# Mutating a nanobody against a DUF2442 protein

The target is a DUF2442 domain-containing protein from Bacteroidota.

Target sequence: MSRLTASNVWFSENRIFMELSDGRIIGCPTQWFPRLDKAPIEQKNKWELIAGGTGVHWEDLDEDLSVEGMLTFRK

Starting nanobody, numbered sequentially along its chain: QVQLVESGGGSVQAGGSLRLSCAASGNTRLISRFGWFRQAPGKEREGVAALKTLSGRTYYADSVKGRFTVSLDNAKNTVYLQMNSLKPEDTALYYCAAKLFTYSSTYNPFEGYDYWGQGTQVTVSA

All structures and binding effects described here come from computation rather than measurement.

## Round 1: T102→F

With T102→F in CDR3, the nanobody underperforms the starting design in silico. Threonine only grazes target F73, whereas phenylalanine packs against F33, G69, M70 and F73. Elsewhere, binder R57 gains a salt bridge to target E59, but binder R29 and L54 lose some packing. The added bulk may fill this spot at the expense of the wider fit.

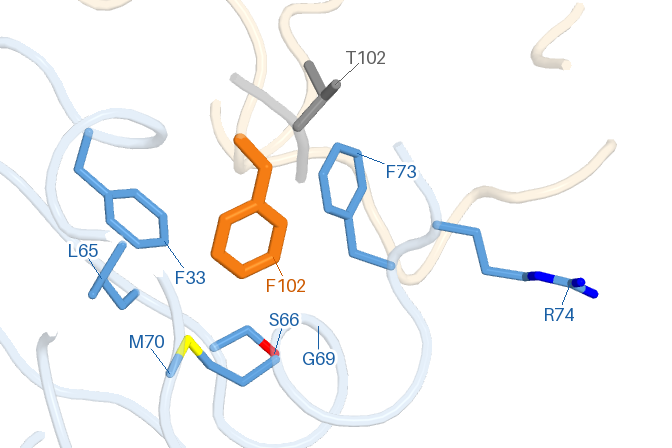
Binder T102→F near target F33, G69, M70 and F73, with the old side chain gray, the new one orange and target residues blue. The close-ups each come from a single predicted structure, whose polar contacts are dashed; the description keeps to bonds found in a majority of the models.

## Round 2: S55→I

The CDR2 mutation S55→I ranks about level with the current lead, still the starting design. Serine's hydrogen bond to target D64 gives way to isoleucine packing against H57. Binder R57 also reaches target E59, while binder L54 loses contact with G55. These gains and losses appear to cancel.

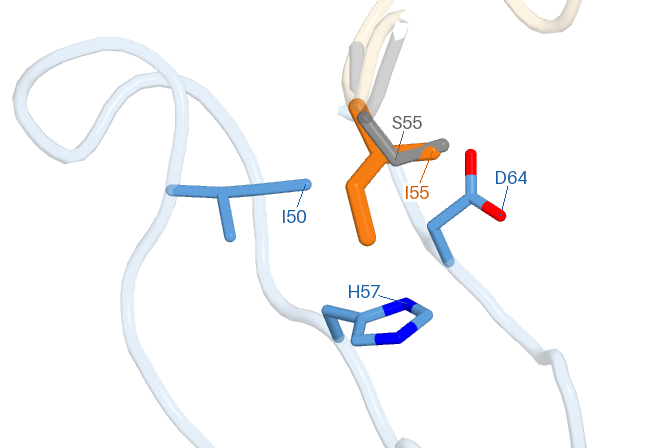
Binder S55→I near target I50, H57 and D64.

## Round 3: S55→P and R57→K

Together, S55→P and R57→K come out far behind in the prediction, with no reliable binding pose. In the lead, these CDR2 residues engage target D64 and D62, respectively. Proline removes a hydroxyl and constrains the backbone, while lysine keeps the charge but offers fewer hydrogen-bonding options than arginine. Either could be responsible.

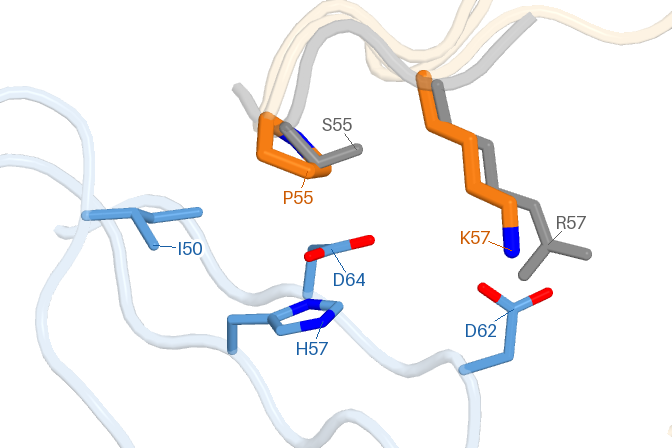
Binder S55→P and R57→K near target H57, D62 and D64.

## Round 4: L54→H and F101→L

Combining L54→H in CDR2 with F101→L in CDR3 ranks far worse and leaves the docking uncertain. In the lead, L54 rests against target I50, G55, D64 and S66, and F101 also leans on S66. One packing residue becomes more polar and the other smaller, but their effects cannot be separated.

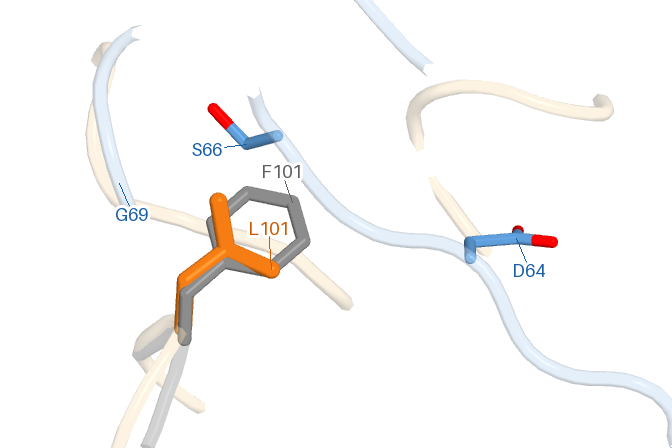
Binder F101→L near target D64, S66 and G69, with the variant overlaid on the earlier design's pose.

## Round 5: T102→H

T102→H leaves the prediction essentially unchanged. Like threonine, histidine only brushes target F73. The position evidently accepts a ring, and histidine may be harmless because it avoids the deeper contacts that phenylalanine makes.

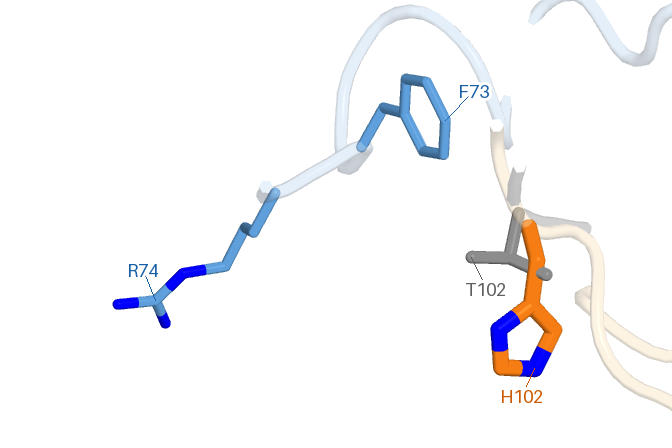
Binder T102→H near target F73 and R74.

## Round 6: K52→F

The K52→F variant is predicted to bind far more weakly, and no dependable pose emerges. In CDR2, lysine forms salt bridges with target D62 and D64 and donates a hydrogen bond to the D62 backbone. Phenylalanine can do neither, which suggests that this acidic strand needs a positively charged partner here.

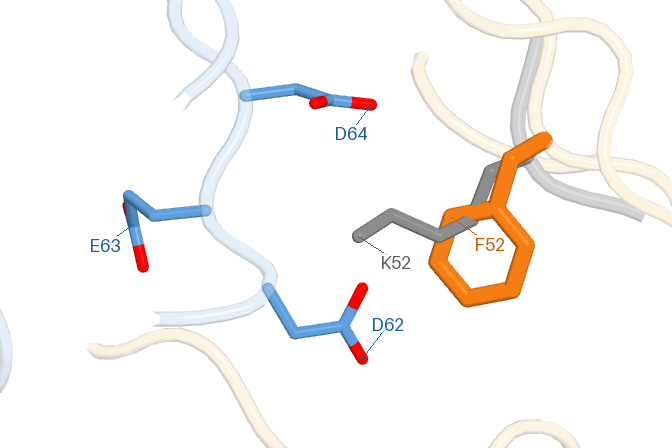
Binder K52→F near target D62, E63 and D64.

## Round 7: Y59→F

In silico, Y59→F performs about as well as the current lead. Removing the hydroxyl from this CDR2 residue ends its hydrogen bond to target D62, leaving only a glancing contact. That bond seems dispensable, perhaps because binder K52 and R57 already engage the same aspartate.

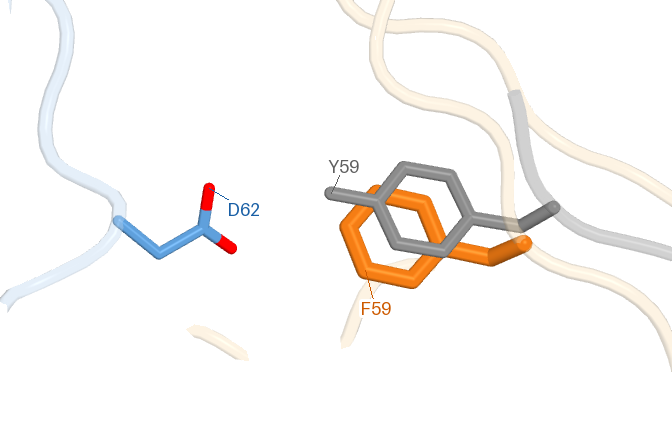
Binder Y59→F near target D62.

## Round 8: L54→T

L54→T underperforms by a wide margin, with no convincing placement on the target. Threonine is shorter and more polar than leucine, so it probably cannot cover the surface around target I50 and G55. This mutation shows that altering position 54 alone can unsettle the predicted complex.

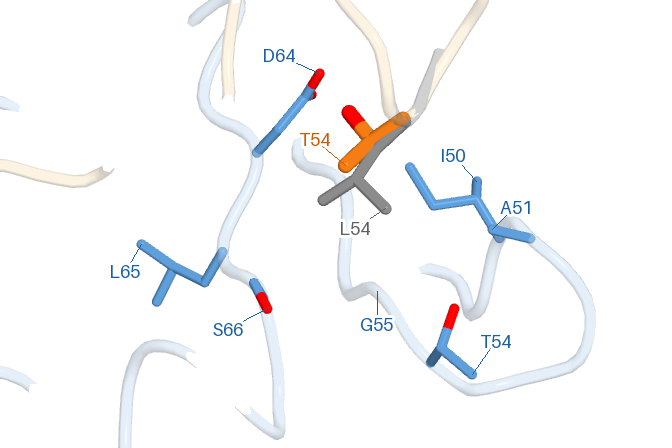
Binder L54→T near target I50, G55, D64 and S66, with the variant overlaid on the earlier design's pose.

## Round 9: S55→G and R57→H

The pair S55→G and R57→H ranks far below the current lead and yields no trustworthy pose. Glycine lacks the hydroxyl that bonds to target D64, and histidine, shorter than arginine and mostly neutral, is a poor salt-bridge partner for D62. How much each costs is unresolved.

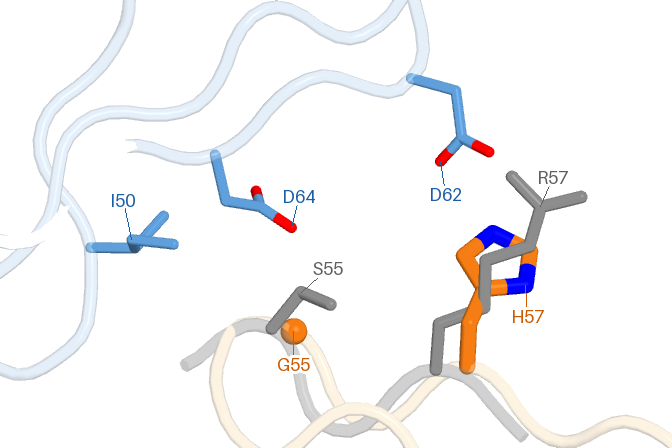
Binder S55→G and R57→H near target I50, D62 and D64.

## Round 10: R57→S

On its own, R57→S comes out behind in the prediction. Arginine lies against target D62 and forms a salt bridge with it, whereas serine makes no lasting contact. Reach and positive charge both seem useful here.

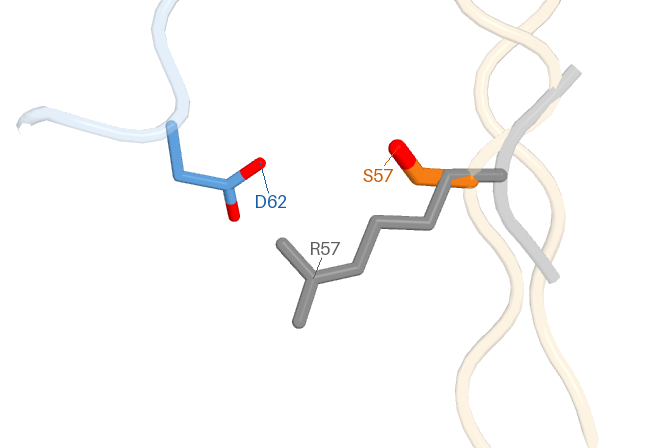
Binder R57→S near target D62.

## Round 11: S104→R and Y107→F

Two CDR3 mutations, S104→R and Y107→F, together rank about the same as the current lead. Serine lightly touches target W32 and P34, and arginine only skims W32. Phenylalanine keeps tyrosine's packing against target R35 but loses its contacts with E63, including a hydrogen bond. That bond looks expendable, although one mutation could be offsetting the other.

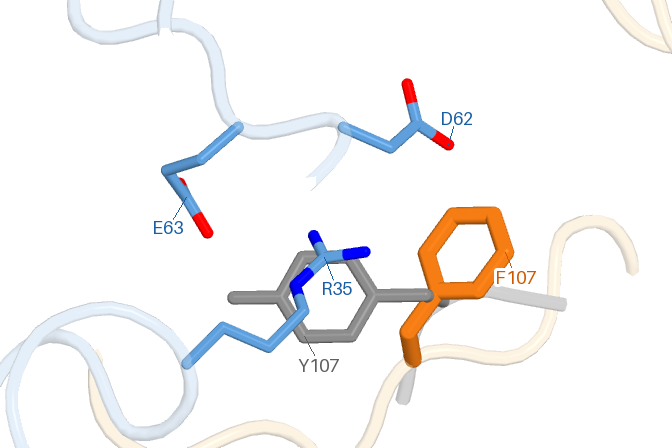
Binder Y107→F near target R35, D62 and E63.

## Round 12: S55→R

S55→R is predicted to bind more weakly. Arginine gives up the hydrogen bond to target D64, but forms salt bridges with E48 and E59, packs against I50 and H57, and hydrogen-bonds to H57. These contacts do not explain the decline, though immobilizing and desolvating a long, charged side chain can be costly.

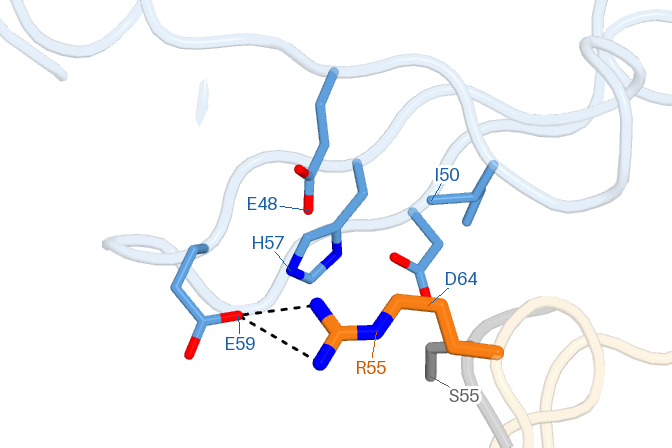
Binder S55→R near target E48, I50, H57, E59 and D64.

## Round 13: R57→P

With R57→P, the design falls far behind in the prediction and has no well-defined pose. Like serine, proline cannot form the salt bridge to target D62. Its larger penalty suggests that it also distorts the CDR2 backbone.

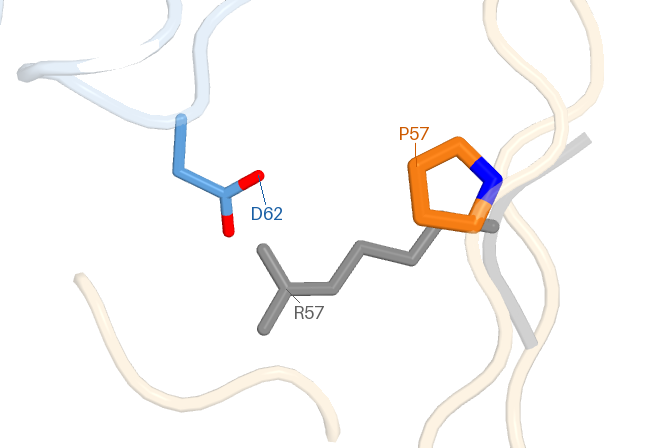
Binder R57→P near target D62.

## Round 14: L54→F

L54→F ranks worse than the current lead, which remains the starting design. Phenylalanine keeps leucine's target partners and adds T54, while binder R57 gains a salt bridge to E59. The contacts alone do not account for the loss. Since threonine also fares poorly, the site probably prefers leucine's size and shape.

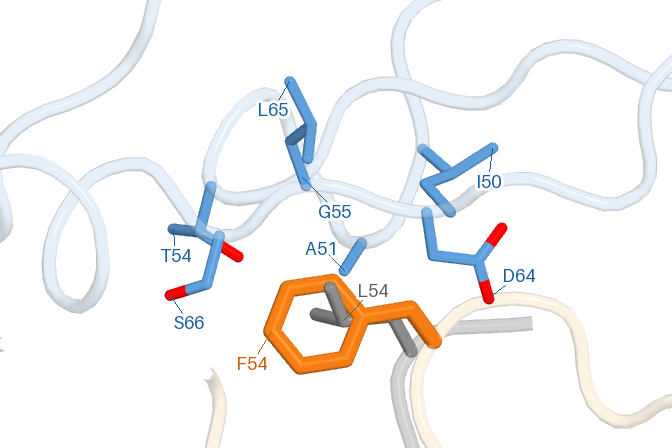
Binder L54→F near target I50, T54, G55, D64 and S66.

## Round 15: Y103→T

The CDR3 mutation Y103→T outperforms the starting design in silico and becomes the current lead. Tyrosine packs against target W32, F73 and K75, whereas threonine merely grazes F73 and R74. Its neighbors gain contacts, however: binder F101 with target D64, and binder T102 with T72 and F73. Binder K52 and L54 lose some packing. Removing the ring may let CDR3 settle more closely against the target.

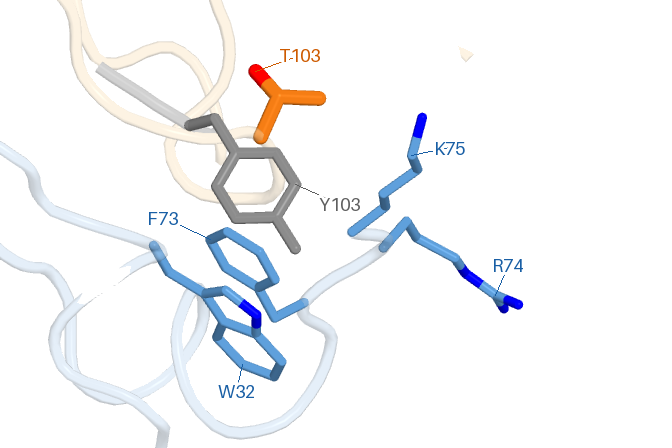
Binder Y103→T near target W32, F73, R74 and K75.

## Round 16: R29→K and F101→Y

Added to the new lead, R29→K and F101→Y rank far worse, with no credible pose. In CDR1, R29 forms a salt bridge with target E68 despite lying near the like-charged R3. F101 now packs along target D64, L65 and S66. Lysine may bridge less well, or tyrosine's hydroxyl may not fit, and the paired result cannot distinguish these possibilities.

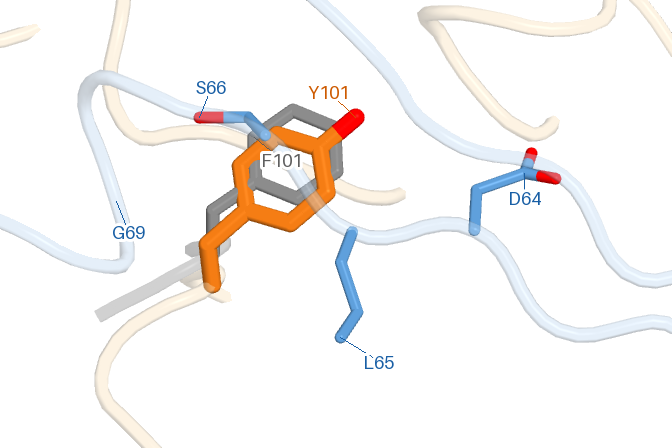
Binder F101→Y near target D64, L65, S66 and G69.

## Round 17: Y107→M

Y107→M comes out far behind the current lead in the prediction. Tyrosine packs against target P34 and R35, and its backbone hydrogen-bonds to R35. Methionine instead touches R35 and L61. Binder K52, L54 and T106 gain contacts, but binder S105 loses its backbone hydrogen bond with target W32. In this sequence context, CDR3 seems to shift to a less favorable position.

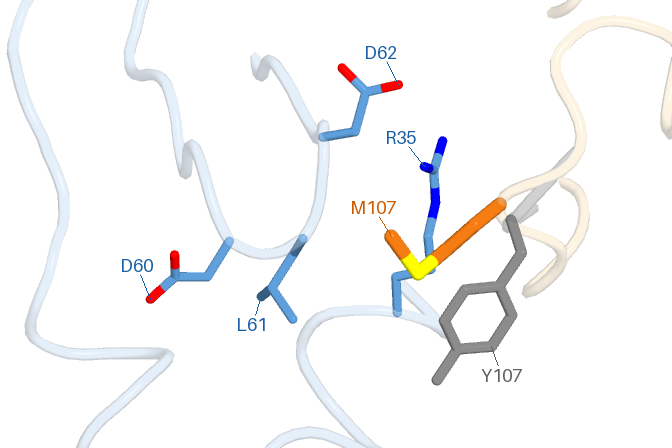
Binder Y107→M near target R35, D60, L61 and D62, with the earlier binder overlaid on the new pose.

## Round 18: S104→F

The S104→F variant is predicted to bind more tightly and takes over as the current lead, retaining Y103→T. Serine touches target W32 and hydrogen-bonds to its backbone. Phenylalanine gives up that bond but packs against Q31, W32, F73 and K75, while binder S105 gains contact with F33. The ring reclaims the largely aromatic patch once covered by Y103, apparently from a better position along the loop.

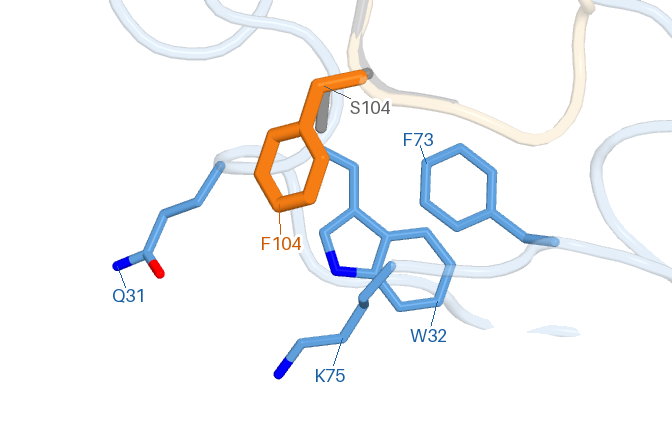
Binder S104→F near target Q31, W32, F73 and K75.

## Round 19: S32→A and Y107→M

Together, S32→A in CDR1 and Y107→M come out ahead in the prediction, and both are carried forward. Neither serine nor alanine at binder position 32 makes lasting target contact. Methionine loses tyrosine's hydrogen bond to the backbone of target P34, but preserves the packing against P34 and R35 and the backbone bond to R35. Binder F104 loses contact with target Q31.

These contacts do not explain the gain. Unlike in round 17, methionine is accompanied by A32 and F104, so its effect appears to depend on context, and neither new mutation can take sole credit.

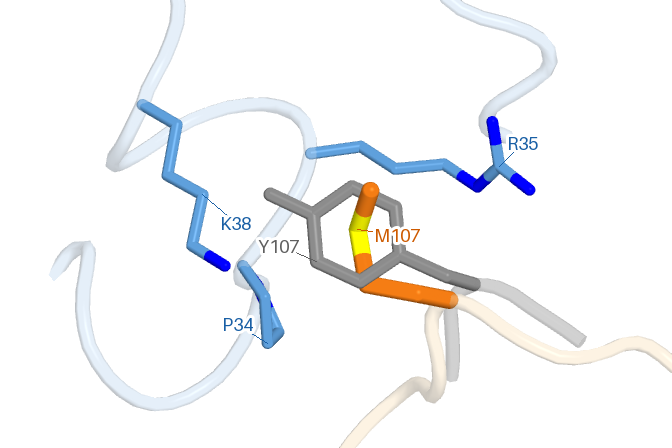
Binder Y107→M near target P34, R35 and K38.

## The resulting design

The best design overall carries S32→A, Y103→T, S104→F and Y107→M. It ranks far better than the starting nanobody and has a confidently predicted interface.

Final sequence: QVQLVESGGGSVQAGGSLRLSCAASGNTRLIARFGWFRQAPGKEREGVAALKTLSGRTYYADSVKGRFTVSLDNAKNTVYLQMNSLKPEDTALYYCAAKLFTTFSTMNPFEGYDYWGQGTQVTVSA

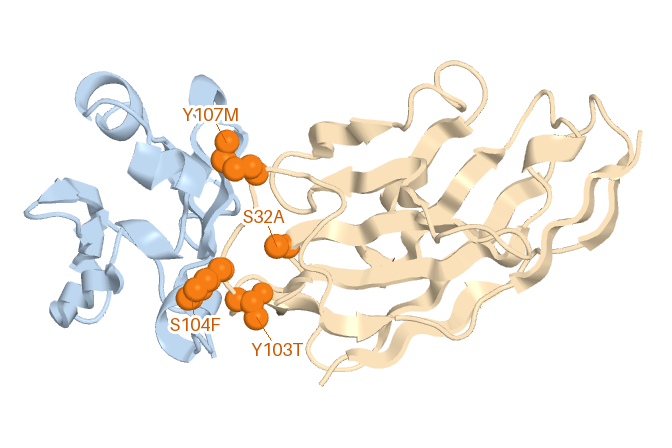
The whole final complex, with the target pale blue, the binder pale orange and side chains that differ from the start as orange spheres.

## What this target wants from a binder

At the target's acidic strand, the predictions favor long, positively charged CDR2 side chains: K52 against target D62, and R57 bridging E59 and D62. Beside them, leucine at binder position 54 suits the surface at target I50 and D64 better than threonine or phenylalanine. The side-chain hydrogen bonds from binder S55 and Y59 appear more negotiable.

In CDR3, the predictions favor a small residue at 103 and a phenylalanine at 104 that covers target W32, F73 and K75. Binder T102 and S105 flank this pair with backbone hydrogen bonds to target R74 and W32. Position 107 supplies a sizable, largely nonpolar side chain against target P34 and R35, with methionine favored only alongside A32 and F104. Binder F101, along target D64 to S66, and R29, paired with target E68, are sensible to keep, although neither is tested alone.

The predictions argue against removing the charge at binder positions 52 or 57, placing proline at 57, or introducing arginine at 55 or phenylalanine at 102. Throughout, they favor side chains that fit with the rest of their loop, and extra contacts at one position do not guarantee a better rank.